Mutating a minibinder against Oenococcus oeni phosphopantetheine adenylyltransferase

Target sequence: MVKAVFPGSFDPLTFGHLDVISRSALLFDQVIVAVGINTSKTAMFTTEEKITLISNNTKNLKNVSVLPMPDLTFKFVSSVGADVIVRGIRNVRDYEYERDIAEINHRLGNVDTVLLPSKAVYQDISSSNLKEVAKFGADISHFVPENVIKLIKLKTK

Starting 86-residue minibinder: DAVLDYFKRKVDEFYQGGLEAAGVLLQMIMEEEGDNVDEMIQTLKDFLEKPVTPEIREIRILLARALQYKFEMDDEREAFERKYLQ

Backbone model:
């Protein structure tokens, strides 16, 4: 029995995130999508909105749950009894970044990280880039689920 | 701003041996969107000039390098690696 935590801001949730979630659900016995608490003024969604958006897009995955993560990642992993952290990587730079993070989490909490290479179709999707272009009114509907688009429209009217 | 002030306080806590502060710094780096990157890197570099245990030094280097990878600061990162790694 292997329980994995997929931590992230999910601001917004993207098809790249959903790819990691669905592949993790095939690889691990349980997957917890852990939504980080973000107090940034540029956050697109509240934690509760993110949980709802992710849950609605993962309801067909029986071994996936979505929880708020109000604590440090390595502490959260311990608190939910998880065995491993999962992260997606799109390119070499993501790998180098995630490698350094994984080392720190291992030193602080003795938890290992599994890195999943993104499928080619999702390698150009970045939440930070999408957030920026959405601020200028660009159409991001090709990168994010429909319920994300609907909520963006409700917030920007 | 308040985010940078909090970051600096956590750097001080980590310098004094507070390993939990390193986890907070990591979380802040993971959440950073670009506005504070230059000052965060400088704060971590200034911290590297202080005498610390090998464990604290290694985590500080990883924190600074993670920021430089995240924000694609290749020239700065290569210079940083030459100075502080090896």
């Amino acid at each position: 029995m292997v329980k994995a935590v997929f931590p992230g801001s999910f601001d917004p949730l993207t098809f790249g995130h959903l790819d990691v979630i669905s592949r993790s659900a095939l690889l691990f016995d349980q997957v917890i999508v852990a939504v980080g608490i973000n107090t940034s003024k540029t956050a697109m969604f509240t934690t509760e909105e993110k949980i709802t958006l992710i849950s609605n897009n993962t309801k067909n995955l029986k071994n996936v749950s979505v929880l708020p993560m109000p604590d440090l990642t390595f502490k959260f992993v311990s608190s939910v009894g998880a065995d491993v952290i999962v992260r997606g990587i799109r390119n070499v730079r993501d790998y180098e970044y995630e490698r350094d993070i994984a080392e720190i989490n291992h030193r602080l909490g003795n938890v290992d990280t599994v890195l999943l290479p993104s499928k080619a179709v999702y390698q150009d999707i970045s939440s930070s880039n999408l957030k920026e272009v959405a601020k200028f009114g660009a159409d991001i509907s090709h990168f994010v689920p429909e319920n994300v688009i609907k909520l963006i429209k409700l917030k920007t009217k | 701003d308040a985010v940078l002030d909090y970051f600096k306080r956590k750097v001080d806590e980590f310098y004094q041996g507070g390993l939990e502060a390193a986890g907070v710094l990591l979380q802040m780096i993971m959440e950073e969107e670009g506005d504070n990157v230059d000052e965060m890197i400088q704060t971590l570099k200034d911290f590297l000039e202080k005498p610390v245990t090998p464990e604290i030094r290694e985590i500080r280097i990883l924190l600074a390098r993670a920021l430089q990878y995240k924000f694609e600061m290749d020239d700065e990162r290569e210079a940083f690696e030459r100075k502080y790694l090896q």

The site on this enzyme was mostly helical, with a hydrophobic patch (Y97, I101, I104, L108 and loop residue L72) bordered by charged K75, R93, E96, R99, D100, E103 and R107. The binder covered it mainly with helices 2 and 4. All structures and outcomes here are computer predictions, with no experimental check.

The first mutant, E33→L/L62→F, underperformed the starting design badly in silico. Binder loop residue E33 had hydrogen-bonded to target T42 and paired with target K131, neither of which leucine can do. The phenylalanine on helix 4 still lay against target D100, E103 and I104, but the binder shifted and lost contacts elsewhere. Either mutation could have been responsible.

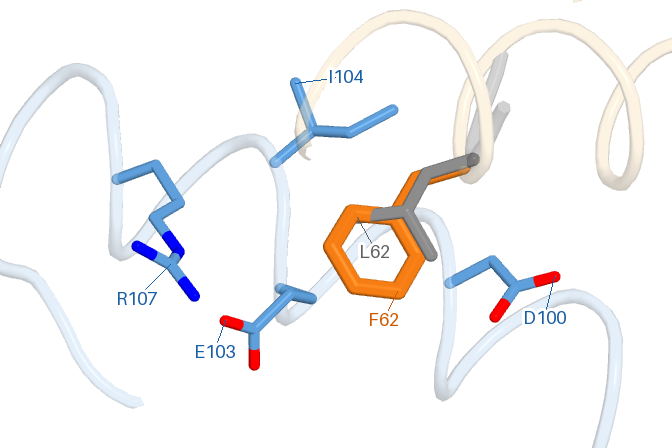
L62→F beside target D100, E103, I104 and R107, with the old side chain gray, the new one orange and target residues blue. Dashes in these pictures mark polar contacts in a single prediction; a bond that most other predictions lack is treated as absent in the text.

L62→K/K70→W was predicted to impair binding severely. On helix 4, L62 had touched target I104 and its acidic neighbors, and K70 had rested on target Y97. The mutant could not be placed reliably, so a penalty for burying lysine's charge or fitting tryptophan's bulk was only a guess.

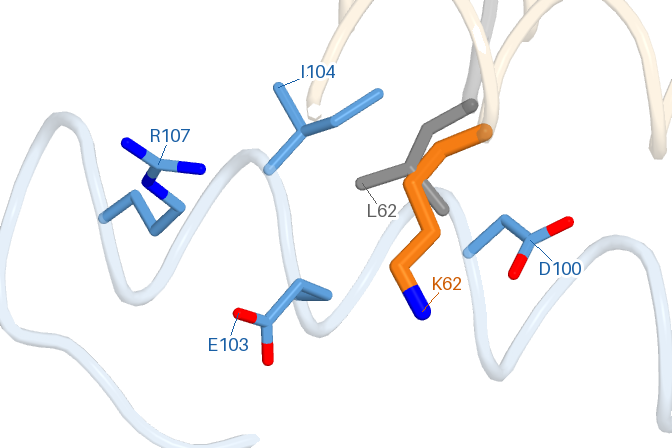
L62→K with target D100, E103, I104 and R107.

I29→V/D38→E/L63→Q also fell far behind the start in silico. Binder L63 had sat against target I104, whereas I29 only grazed target Y97 and D38 had no lasting contact. No dependable binding mode emerged, though a polar glutamine facing the hydrophobic patch was the natural suspect.

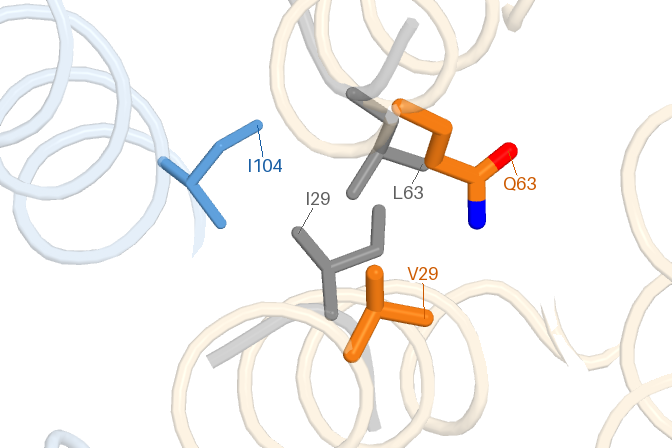
L63→Q and I29→V with target I104.

With M30→Q/T43→S, predicted binding was essentially unchanged, and the start remained the running best. Glutamine on helix 2 reached target I101 as methionine had, perhaps because the two are similar in length. Binder position 43, on helix 3, stayed out of the interface.

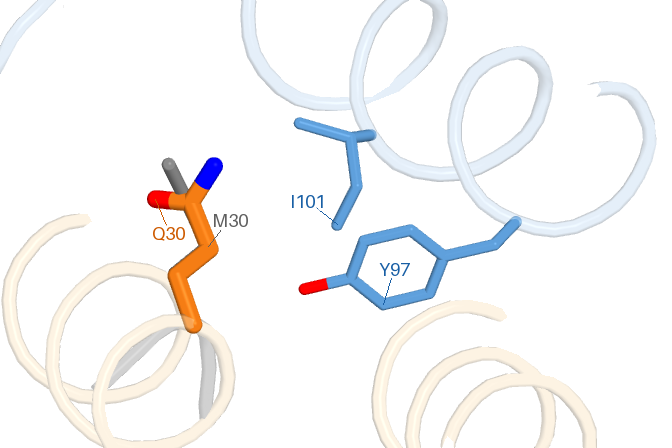
M30→Q near target Y97 and I101.

E58→K/A64→V was predicted to improve binding and became the running best. On helix 4, E58 had formed a salt bridge with target R107; lysine still leaned on that arginine but gave up the charge pairing. Neither alanine nor valine at binder position 64 steadily touched the target. The contacts did not explain the gain.

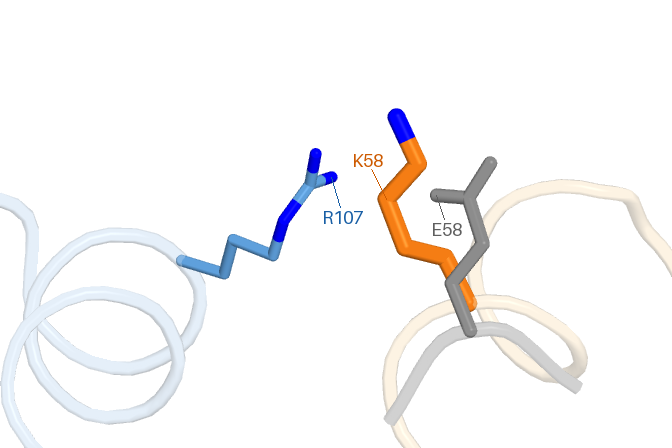
E58→K next to target R107.

L26→V/E31→L, both on helix 2, was predicted to destabilize that complex greatly. Valine kept leucine's contacts with target I101 and I104, and binder position 31 went from brushing target I37 to lying against target S9, G36 and N38. Binder I59 also gained target I104, but binder M30 left target I101 and binder E33 lost a hydrogen bond to target S40. The new contacts apparently did not make up for what was disturbed.

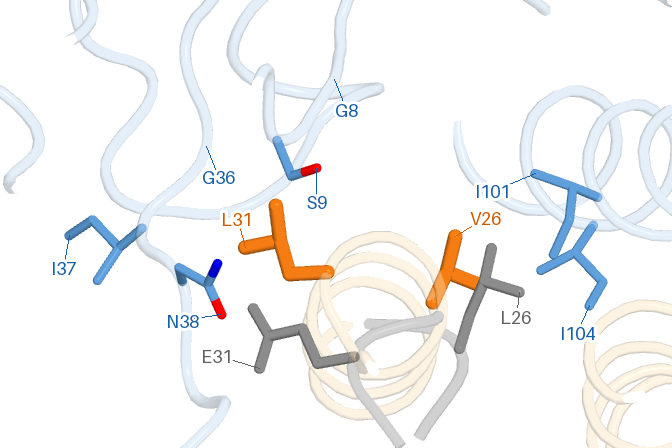
L26→V and E31→L with target S9, G36, I37, N38, I101 and I104.

G23→Y/R65→K underperformed the running best by a wide computed margin. On helix 4, lysine preserved arginine's salt bridge to target D100. On helix 2, tyrosine pressed into target L72, F74 and L108, which glycine had scarcely reached, and hydrogen-bonded to the L108 backbone. Binder Q27 and I59 gained contacts, but binder V24 came off target L72, and binder L26 and M30 off target I101. The ring may have wedged helix 2 away from the patch.

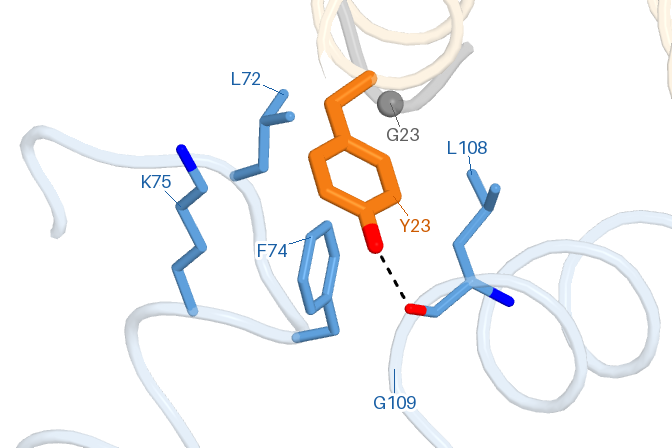
G23→Y among target L72, F74, K75 and L108.

For R65→Q/E72→A, the prediction was impaired binding. Glutamine removed a positive charge from beside target R99, but also the salt bridge to target D100. In the loop after helix 4, alanine still touched target R93 but could not pair with it as glutamate had. Losing these charge pairs plausibly outweighed any relief from repulsion.

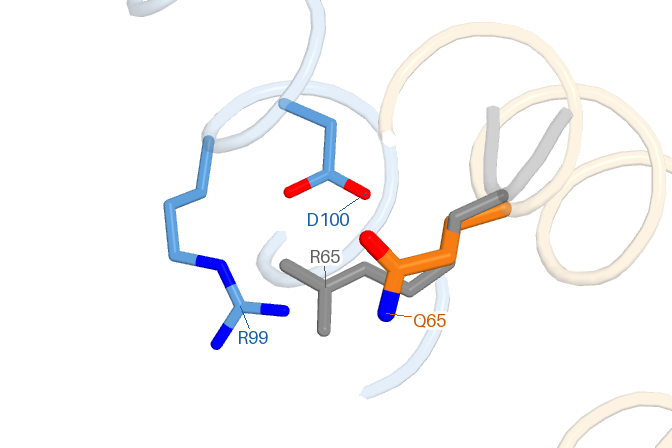
R65→Q with target R99 and D100.

A66→I/Y69→L/D75→E outperformed the running best in silico, and all three mutations were carried forward. On helix 4, A66 had reached only target Y97, while isoleucine extended to target D100 and I101 too. Leucine at binder position 69 held on to target E96 and Y97 but gave up tyrosine's contact with target D100 and hydrogen bond to target R99. Binder position 75 had no regular partner before or after. Fuller hydrophobic packing was a likely reason, although no mutation was tested alone.

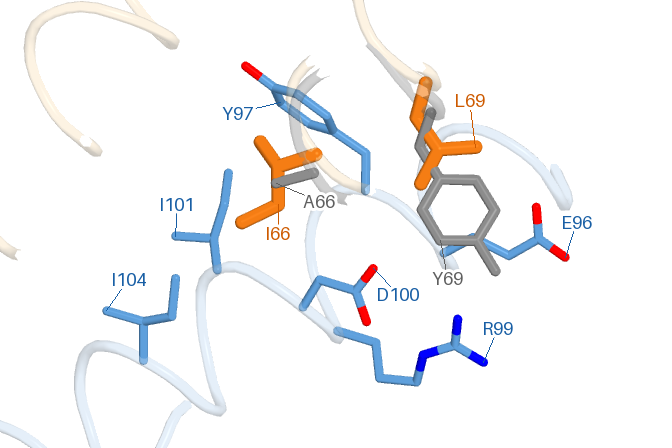
Y69→L and A66→I with target E96, Y97, R99, D100 and I101.

A steep drop in predicted binding followed G23→Y/E33→Q/F80→W, whose placement on the target was uncertain. Binder G23 had sat close to target L72, F74 and L108, binder E33 had hydrogen-bonded to target S40 and T42, and binder F80 had been outside the interface. Crowding by tyrosine would fit both mutants that carried it, but the lost glutamate might also have mattered.

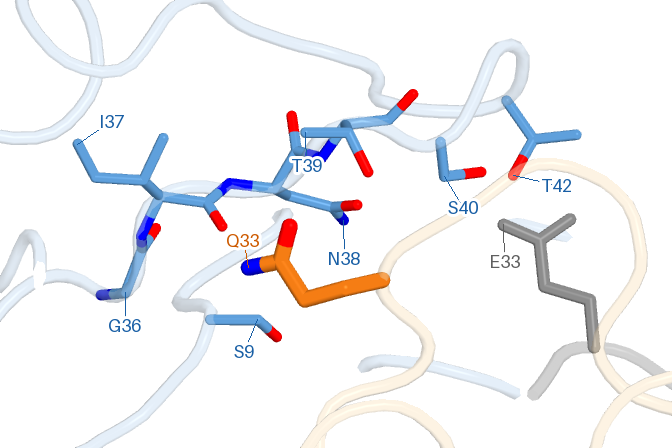
E33→Q, overlaid on the earlier design's pose, near target S40 and T42.

E31→N/N36→H was predicted to stabilize the complex and took over as the running best. Asparagine on helix 2 only skimmed target I37, like the glutamate before it, and binder loop position 36 made no persistent contact either way. Nothing in these contacts accounted for the improvement.

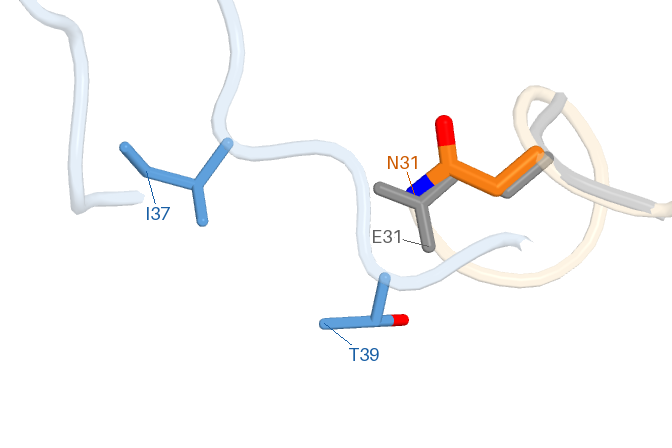
E31→N near target I37 and T39.

E20→L/L69→K heavily underperformed that design in silico. Binder E20, on helix 2, had made a salt bridge with target K75, and binder L69 had covered target E96 and Y97. Trading a paired charge for a hydrophobe and a packed hydrophobe for a charge could each have hurt, but there was no trustworthy model of the complex to inspect.

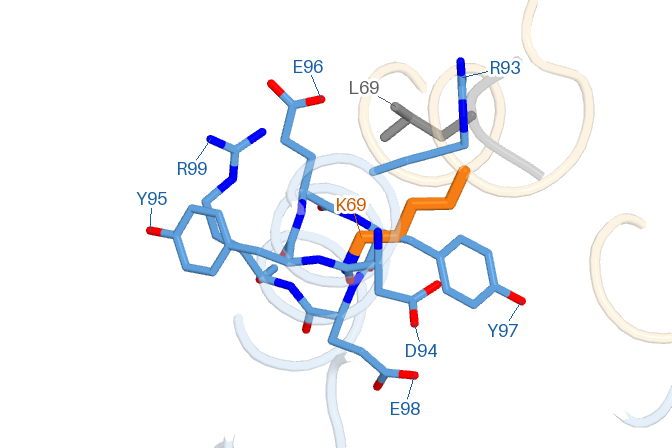
L69→K, overlaid on the earlier design's pose, with target R93, E96, Y97 and R99.

E20→H/D74→A was predicted to impair binding. Histidine replaced the salt bridge to target K75 with a hydrogen bond, and alanine on helix 5 lost aspartate's salt bridge to target R93. This suggested that at least one of those basic residues was better served by an acidic partner.

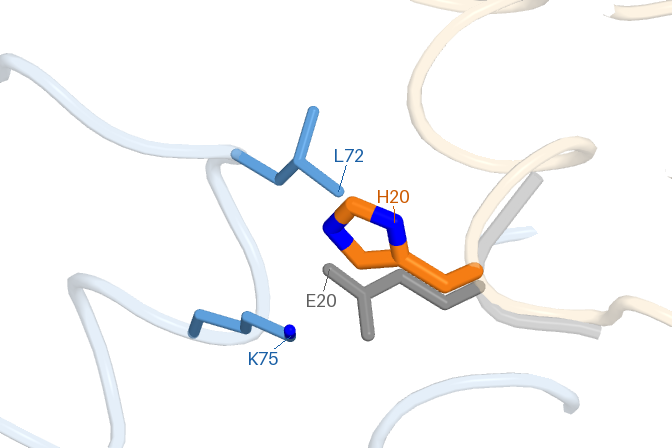
E20→H beside target L72 and K75.

The modelled complex was strongly destabilized by M30→Q/K58→E/I66→A. Glutamine still touched target I101 and glutamate regained the salt bridge to target R107, but alanine no longer reached target D100 or I101. Binder E20 also stopped packing against target K75. Since M30→Q had been tolerated earlier, the two reversions were likelier causes, and the contacts pointed toward the lost isoleucine without proving it.

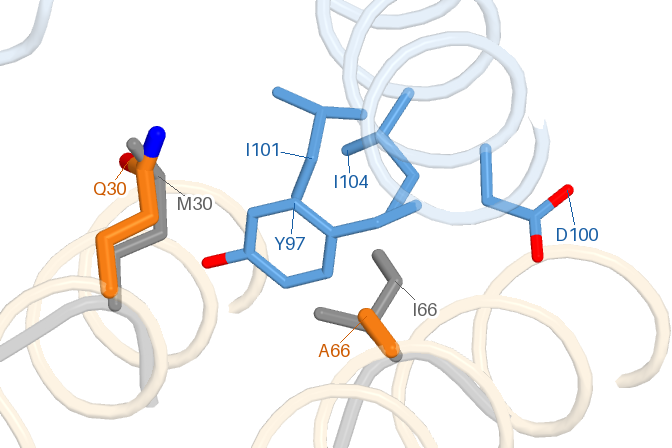
I66→A and M30→Q with target Y97, D100, I101 and I104.

L26→N/E33→T was predicted to weaken binding sharply. Binder L26 had spanned target I101 and I104, whereas the smaller, polar asparagine reached only I104. Threonine lost glutamate's hydrogen bonds to target S40 and T42, and the binder moved on the site, perhaps because two anchors were loosened at once.

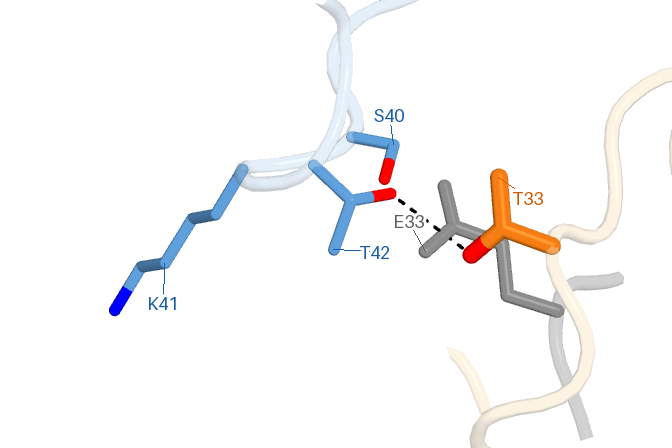
E33→T with target S40, K41 and T42.

P51→D/Q68→F performed about level with the running best in silico and was not kept. Neither binder position, one in a loop and one on helix 4, engaged the target consistently before or after, which probably explained the indifference.

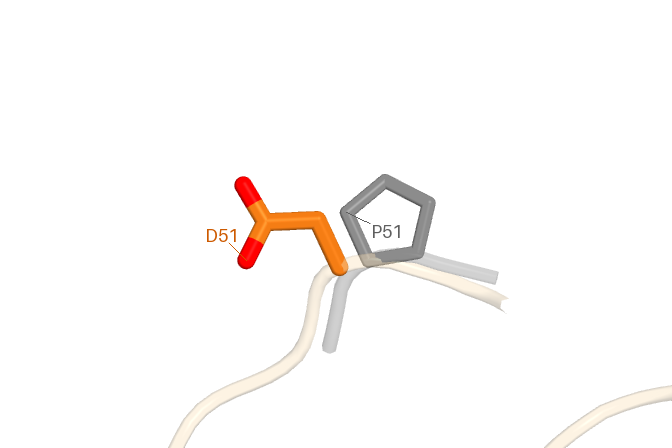
P51→D, with no target residue near enough to draw.

The best design overall carried E31→N/N36→H/E58→K/A64→V/A66→I/Y69→L/D75→E. It far outperformed the start in silico and had a confidently predicted interface.

Final sequence: DAVLDYFKRKVDEFYQGGLEAAGVLLQMIMNEEGDHVDEMIQTLKDFLEKPVTPEIRKIRILLVRILQLKFEMDEEREAFERKYLQ

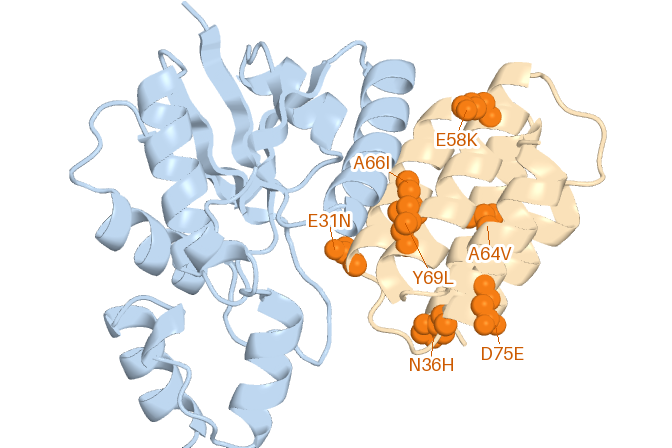
The whole final complex, with the target pale blue, the binder pale orange and side chains that differ from the start as orange spheres.

Taken together, the predictions favored a hydrophobic center built from two binder helices. From helix 2, A22, V24, L26 and M30 covered target L72, I101, I104 and L108. From helix 4, I59, L62 and L63 gathered around target I104, while I66 and L69 covered target Y97, with I66 also reaching target I101. Medium-sized aliphatic side chains suited most of these positions, and binder position 23 seemed best left small.

Around that center, they favored polar partners: binder E20 for target K75, binder E33 for target S40 and T42, binder R65 for target D100, and binder E72 and D74 near target R93. A salt bridge to target R107 appeared dispensable. The changes to avoid, each judged only alongside other mutations, were polar or charged residues at binder positions 26, 62 and 63, lysine at 69, a return to alanine at 66, tyrosine at 23, and replacing the glutamate at 33.